# Shaping a minibinder against a bacterial response regulator

The target is a response regulator from a Deltaproteobacteria bacterium.

Target sequence: MTTTTAEATILVVDDDADCRTILGHLLERSGYHTRRAASGEEAVRIALAEPIDVILLDVMMPGMDGFAVCEALHQAGKRIPIILLTARDDIDVRLEGMHRGVSEFLTKPINRIELLARVRAQLHIRDLARQLERVEGNLQALGHRTAPRS

Starting binder sequence: RNFLRKFLRLVSTSTIEELAEAFEEFRKEFEEFFDENPDVDPEDRREVEELLDKFDDFFDEQLRRR

A model of the two together, with the target as the first chain:
């Protein structure tokens, strides 16, 4: 309610077409734009080429799995929040995700209310972080007696 | 001062619980900054403090749900 991000674009990555469609429609009905990828390779291509605000990323995919996607985006310098979707919530999956710097984990089957809340939270903290970055720039200018702003 | 950049890097690479812990140290750094820089425009200080309160509210809400 307080933050409407109708312009936010969520990348949905899942090799299962039914899951991809269901999640895409859910997000679109909630006011988000979506991009959809059926593979890890497609996901990396989209995330490198287009502005993506949050990634919903299935861990288990043929070929390039979700962890490999995380690594590829990290190596490319992309800092897009990633919510991993996993069939198992065990210590090994969580430790690997933390090593790869993911933002959240969700266990399948996906609770729709929980998913939307997690997406909203990631967008909210990002917005707060952007505001903080702007304020830091102003404070550094004051500390260095920098030139007037235009 | 690089403490803000260190915190911002964590936003997209850390869990909410990890961020909340890092934020407490980050808040202390800002308090020290304002103590060391009393010449800061009160309006700028207030803007920062309001933003830090919003982070607190965010973390309180997220951690309550978990």
């Amino acid at each position: 309610m307080t933050t409407t991000t109708a312009e936010a674009t969520i990348l949905v990555v899942d090799d299962d077409a039914d899951c991809r469609t269901i999640l895409g429609h859910l997000l679109e009905r909630s006011g988000y734009h979506t991009r959809r990828a059926a593979s890890g390779e497609e996901a990396v291509r989209i995330a490198l080429a287009e502005p993506i605000d949050v990634i919903l990323l299935d861990v288990m995919m043929p070929g390039m799995d979700g962890f490999a996607v995380c690594e590829a985006l990290h190596q490319a310098g992309k800092r897009i929040p990633i919510i991993l979707l996993t069939a198992r919530d065990d210590i090994d999956v969580r430790l690997e995700g933390m090593h790869r710097g993911v933002s959240e984990f969700l266990t399948k089957p996906i609770n729709r209310i929980e998913l939307l809340a997690r997406v909203r939270a990631q967008l909210h903290i990002r917005d707060l972080a952007r505001q903080l970055e702007r304020v830091e720039g102003n404070l550094q200018a004051l500390g260095h007696r920098t030139a007037p702003r235009s | 001062r690089n403490f803000l950049r260190k915190f911002l890097r964590l936003v997209s690479t850390s869990t909410i619980e990890e961020l909340a812990e890092a934020f407490e140290e980050f808040r202390k750094e800002f308090e020290e900054f304002f103590d060391e820089n009393p010449d800061v425009d009160p309006e700028d200080r207030r803007e920062v403090e309001e933003l830090l309160d919003k982070f607190d509210d965010f973390f309180d809400e997220q951690l309550r749900r978990r």

Every structure and every change in binding described here comes from computation, not from measurement.

## The target's long helix and the loop around R79

What does K54V/F55Y, in the binder's third helix, do to the starting design?

Prediction: A large loss, so the start remains the running best. Binder K54 originally rests against target L128, while F55 nestles among target I125, L128 and L132, a hydrophobic stripe on a long helix. The variant cannot be placed on the target with confidence. A tyrosine hydroxyl may be costly to bury in that stripe, but the replacements are not tested separately.

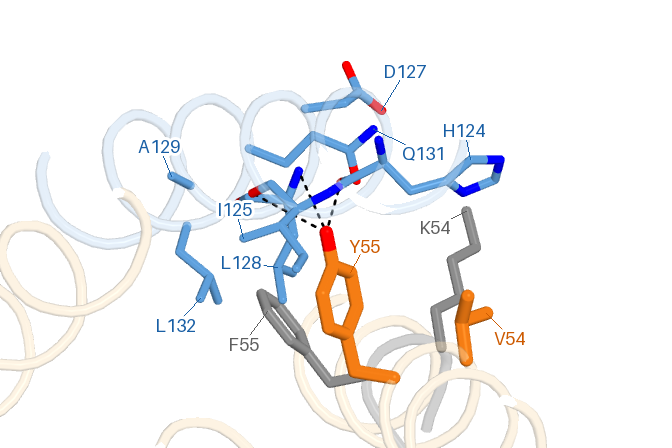
Binder K54V/F55Y near target I125, L128 and L132, with old side chains in gray, new ones in orange and target residues in blue. These views use one predicted model apiece and draw its polar contacts as dashes; some don't hold up in repeat predictions, and the text doesn't count them.

How does L8F/S12L, in the binder's first helix and the following loop, fare?

Prediction: It ranks lower and is dropped. Binder L8 touches target A129 and E133, whereas F8 keeps only A129. Binder L12 stays against target R79 and adds P81 and R126, but lacks the backbone hydrogen bond between S12 and target S103. The added bulk may not repay these lost interactions.

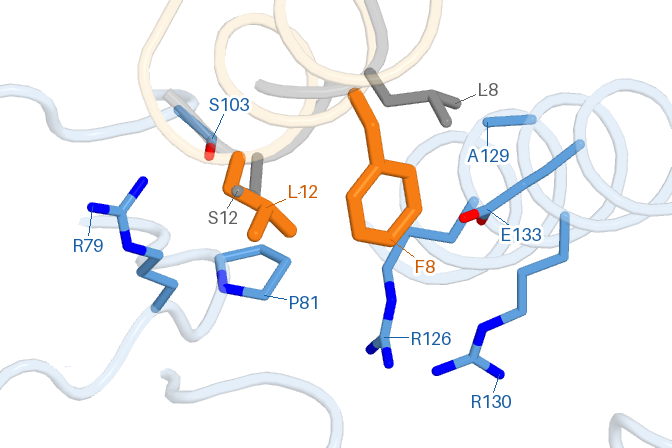
Binder L8F/S12L with target R79, P81, S103, R126, A129 and E133.

What comes of N2S, at the binder's N-terminus?

Prediction: A gain, and this design becomes the running best. Neither asparagine nor serine holds a lasting contact with the target at this step, so the contacts do not explain the result.

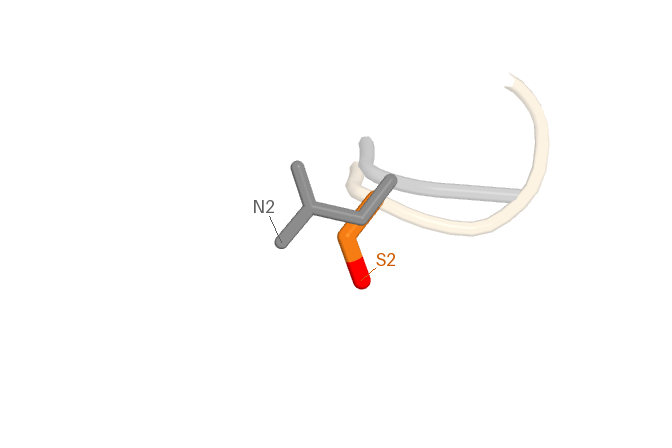
Binder N2S, with no target residue near enough to be drawn.

What happens when R9D reverses a charge on the binder's first helix?

Prediction: The design ranks higher, and R9D is carried forward. Binder R9 lies against target R79, bringing positive charges together, while D9 forms a salt bridge with that same arginine. Turning repulsion into attraction is the likely source of the predicted gain.

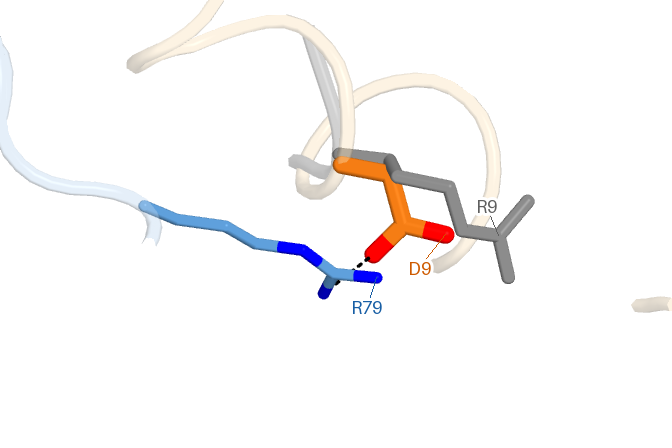
Binder R9D beside target R79.

## The binder's third helix along the hydrophobic stripe

Does a larger ring, F59W, change the ranking?

Prediction: Yes, it ranks lower than the running best. Binder F59 only grazes target I125, and W59 settles against it. Elsewhere, binder F30 and F34 gain contact with target L139, but binder L8 leaves target L132, binder L19 leaves target I125, and the salt bridge from binder R5 to target E133 disappears. The bulky indole may win its contact by shifting the rest of the interface.

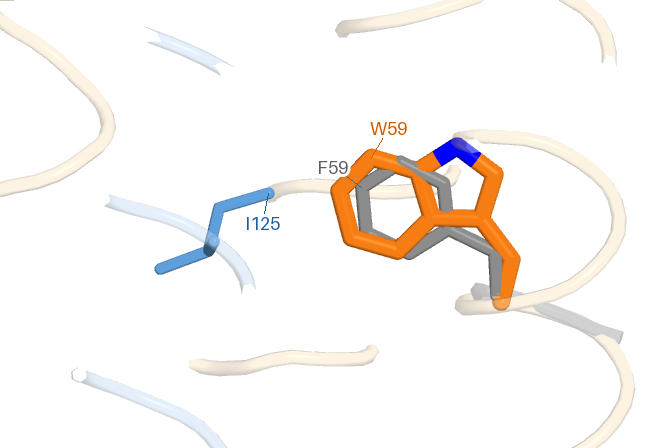
Binder F59W near target I125, with the old binder overlaid on the new pose.

What is the effect of shortening a side chain with L51V?

Prediction: The ranking holds about level, and leucine stays. Binder V51 keeps leucine's contacts with target Q131 and L132 and adds V135. Binder K54 gains a hydrogen bond to target Q131 and F59 meets target I125, while binder L8 loses target L132. Either aliphatic side chain seems to serve here.

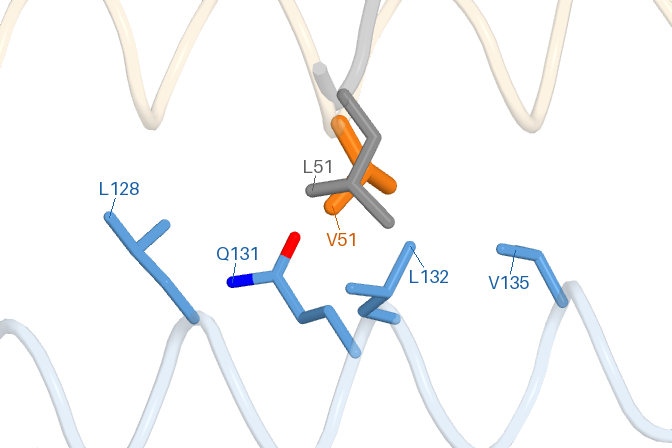
Binder L51V among target L128, Q131, L132 and V135.

How does F58M, a flexible chain in place of a ring, compare?

Prediction: A loss, so F58 is retained. The ring spans target A121, H124, I125 and L128, and methionine keeps all but L128. Binder F55 and Q62 pick up contacts, but F7, L8 and V11 give up packing against target L132 or A129. The broad ring probably seats the binder on this helix better.

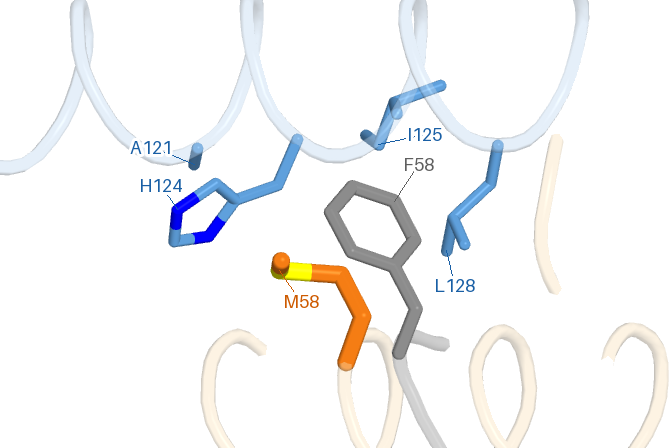
Binder F58M against target A121, H124, I125 and L128.

## The target's G101 loop and the neighbouring helix face

What follows from T13V/Q62E, in the loop after the binder's first helix and in its third helix?

Prediction: The pair ranks higher, and both replacements join the running best. Binder position 13 goes from brushing target G101 to packing against it, and position 62 does likewise with target A121. Valine trades a hydroxyl for a methyl, which may suit close packing, and glutamate may suit a region near target R118, although no salt bridge appears. Neither can be credited alone.

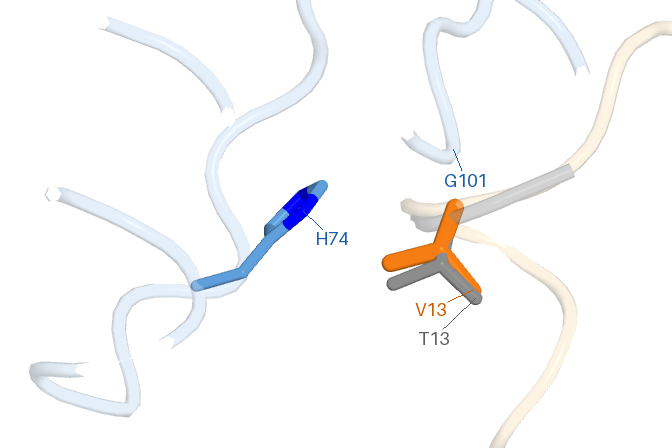
Binder T13V with target H74 and G101.

Where does I16M, early in the binder's second helix, leave the design?

Prediction: It ranks lower and is set aside. Binder I16 has only glancing contact with target S103, E104 and Q122, and M16 skims just E104 and Q122. The salt bridge between binder R5 and target E133 also goes. The local contacts explain little, though branched isoleucine might help hold the binder's own helices in place.

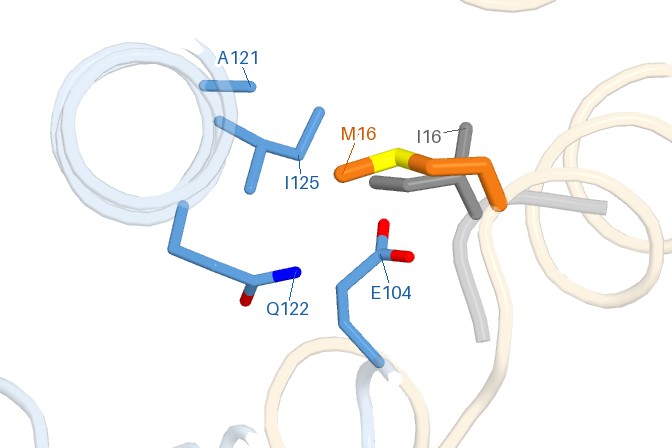
Binder I16M near target E104, A121, Q122 and I125.

What if V13T/F58Y restores the binder's threonine and adds a hydroxyl to the ring at 58?

Prediction: The design ranks far lower, and neither replacement is kept. Binder T13 still lies against target G101, but Y58 retains only target A121 and I125, losing H124 and L128. Binder R5, F7 and D9 also lose interactions. The hydroxyl may fit poorly on this largely nonpolar patch, though the reversal at 13 could contribute.

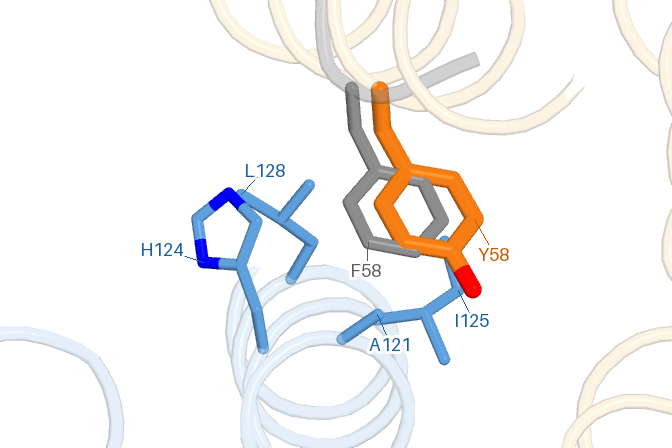
Binder F58Y with target A121, H124, I125 and L128.

What do the acidic replacements V40E/F55E bring?

Prediction: A large loss, leaving the running best unchanged. Binder V40, in the loop before the third helix, touches target H144, while E40 finds no stable partner. Binder E55 hydrogen-bonds to target H124 and still touches L128, but abandons I125 and L132. Binder K54 and F58 both lose target L128. A carboxylate is costly to strip of water, so it plausibly turns away from the stripe; its share of the predicted loss is not isolated.

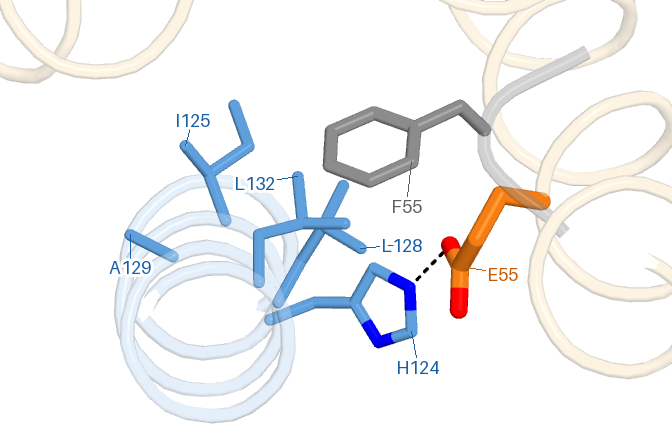
Binder F55E facing target H124, I125, L128 and L132.

## The binder's first helix and the target's C-terminal end

How does the design respond to L4F/D44V, in its first and third helices?

Prediction: It ranks higher and takes over as the running best. Binder F4 keeps leucine's contacts with target L132, E136 and T146 and extends to V135 and L139. Position 44 stays marginal, with aspartate skimming target L142 and valine skimming L139 as well. Binder S2 gains target A147 and V13 gains target R79, while V48 loses target V135. Wider hydrophobic coverage by the ring is a plausible cause, but removing the charge at 44 may also help.

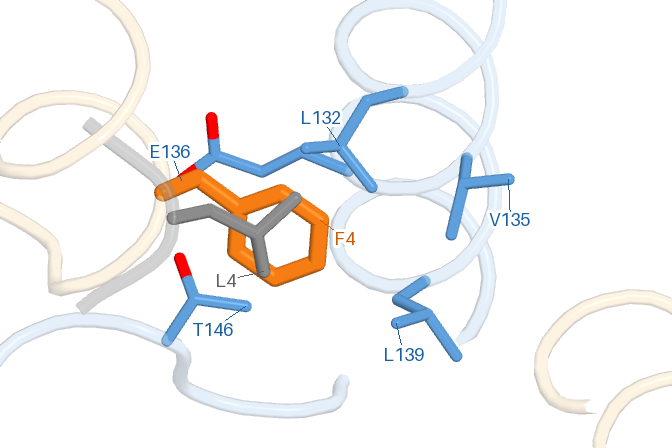
Binder L4F among target L132, V135, E136, L139 and T146.

What results from placing amides in the binder's first helix and the next loop with L8Q/S14N?

Prediction: The pair ranks far lower and is discarded. Binder L8 now covers target A129, L132 and E133, of which Q8 reaches only A129. Position 14 stays peripheral, losing a faint touch on target G101. Some contacts form elsewhere, but the backbone hydrogen bond from binder F3 to target T146 and the salt bridge from binder R5 to target E133 are lost. Polar glutamine may be a poor match for leucine's site, though N14 could share responsibility.

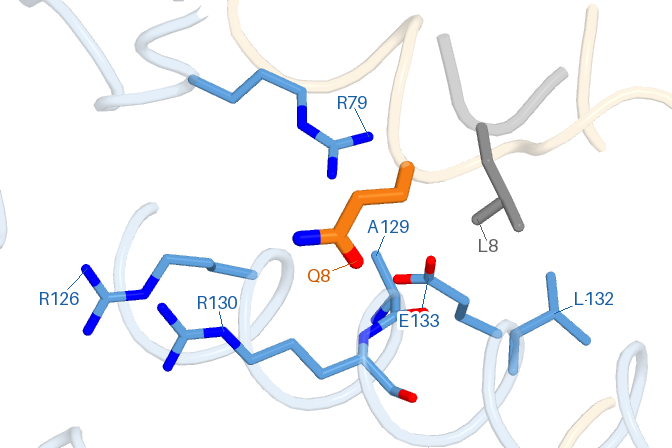
Binder L8Q near target A129, L132 and E133.

## The rim and centre of the interface

Does E18A, in the binder's second helix, make a difference?

Prediction: Hardly any, and E18 stays. The glutamate leans on target M98, whereas alanine has no persistent contact. This outlying interaction apparently adds little to predicted binding.

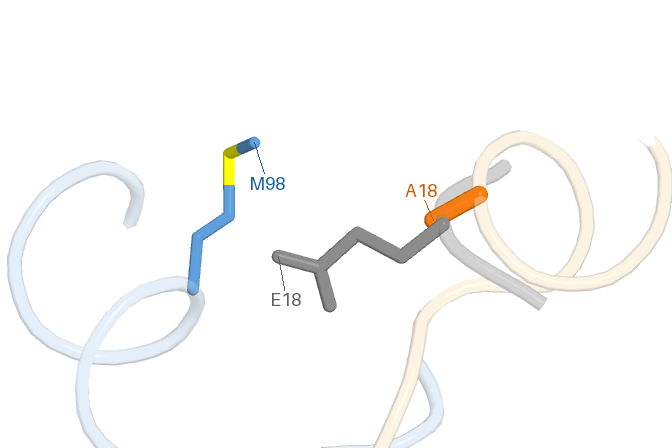
Binder E18A beside target M98.

What about R65A, at the end of the binder's third helix?

Prediction: It ranks about the same and is not adopted. Binder R65 only brushes target A117 and R118, and A65 brushes R118 alone. With so little contact, the long charged side chain seems neither to help nor to hinder much.

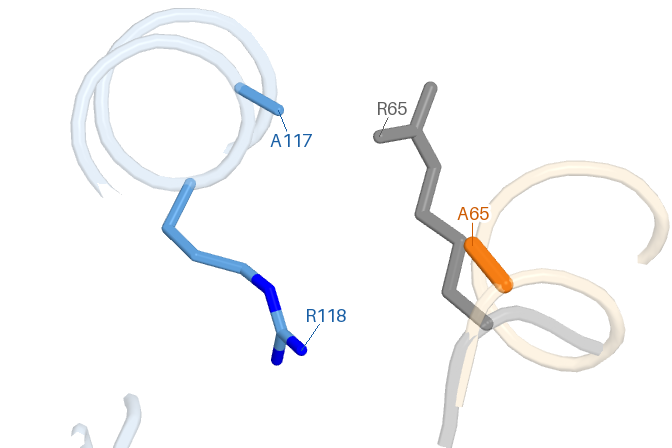
Binder R65A with target A117 and R118.

How does removing a binder loop side chain with S14G turn out?

Prediction: A loss, so serine remains. Binder S14 lightly touches target G101, V102 and S103, and glycine drops G101. Nearby, binder V13 loses target R79 and E18 loses target M98, although F30 and V48 gain packing on the target's long helix. Glycine may loosen the loop, which would let even a peripheral position affect its neighbours.

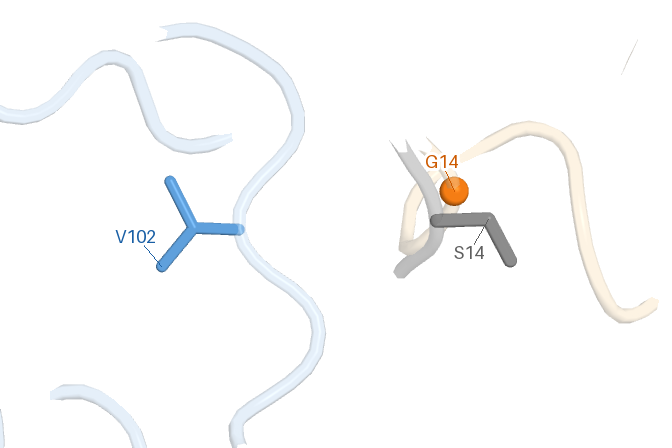
Binder S14G next to target V102.

What does F30L do in the binder's second helix?

Prediction: The ranking is essentially unchanged, as is the running best. At this step binder F30 merely skirts target L132, V135 and L139, and L30 makes no consistent contact. Binder F33 gains target T146, while binder N37 loses its hydrogen bond to target H144. The ring at 30 appears dispensable.

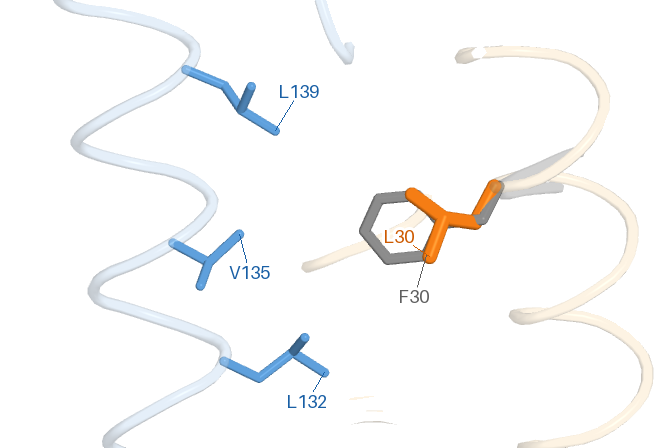
Binder F30L near target L132, V135 and L139.

Where does F7L/F55A rank, with smaller side chains in the binder's first and third helices?

Prediction: Far lower, and both phenylalanines stay. Binder position 7 moves from target L132 to A129. Binder A55 scarcely reaches target L128, where F55 covers I125, L128 and L132. Despite new contacts elsewhere, binder S2 loses target T146 and A147, and F3 loses its backbone hydrogen bond to target T146. Uncovering the hydrophobic stripe probably explains the predicted loss, which cannot be divided between the replacements.

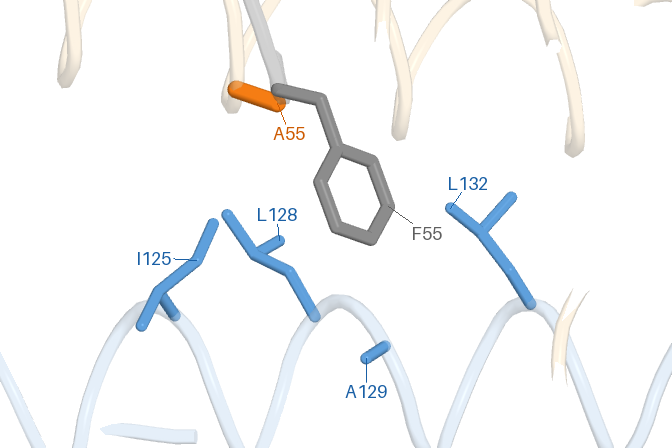
Binder F55A opposite target I125, L128, A129 and L132.

## The whole interface

The overall best design carries N2S/L4F/R9D/T13V/D44V/Q62E. It ranks far higher than the start, and its interface is predicted with confidence.

Final binder sequence: RSFFRKFLDLVSVSTIEELAEAFEEFRKEFEEFFDENPDVDPEVRREVEELLDKFDDFFDEELRRR

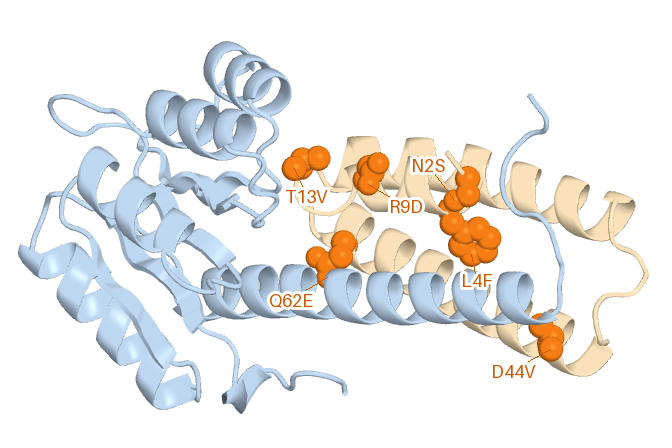
The final complex, with the target in pale blue, the binder in pale orange and side chains that differ from the start as orange spheres.

What does this target want from a binder?

The predictions favor hydrophobic coverage of the target's long helix, especially I125, L128, A129 and L132, continuing to V135 and L139. Binder F55 and F58 cover one end, F7, L8 and L51 gather around target L132, and F4 extends the patch. Phenylalanine is favored at 58, and leucine or valine serves at 51. The support for phenylalanine at 4, 7 and 55 and leucine at 8 comes only from paired replacements.

Around this core, the predictions favor aspartate over arginine at binder position 9, facing target R79, along with serine at 2 and 14 and isoleucine at 16. Binder V13 and E62 are favored as a pair, as is V44 alongside F4. Binder positions 18, 30 and 65 each tolerate the smaller side chain tried.

The predictions argue against a positive charge beside target R79, tryptophan at binder position 59 and glycine at 14. Designs that put polar groups at binder positions 8, 55 or 58, or shrink F7 and F55 together, all show large predicted losses, though each comes from a paired step. A new local contact is best judged alongside what the rest of the interface gives up.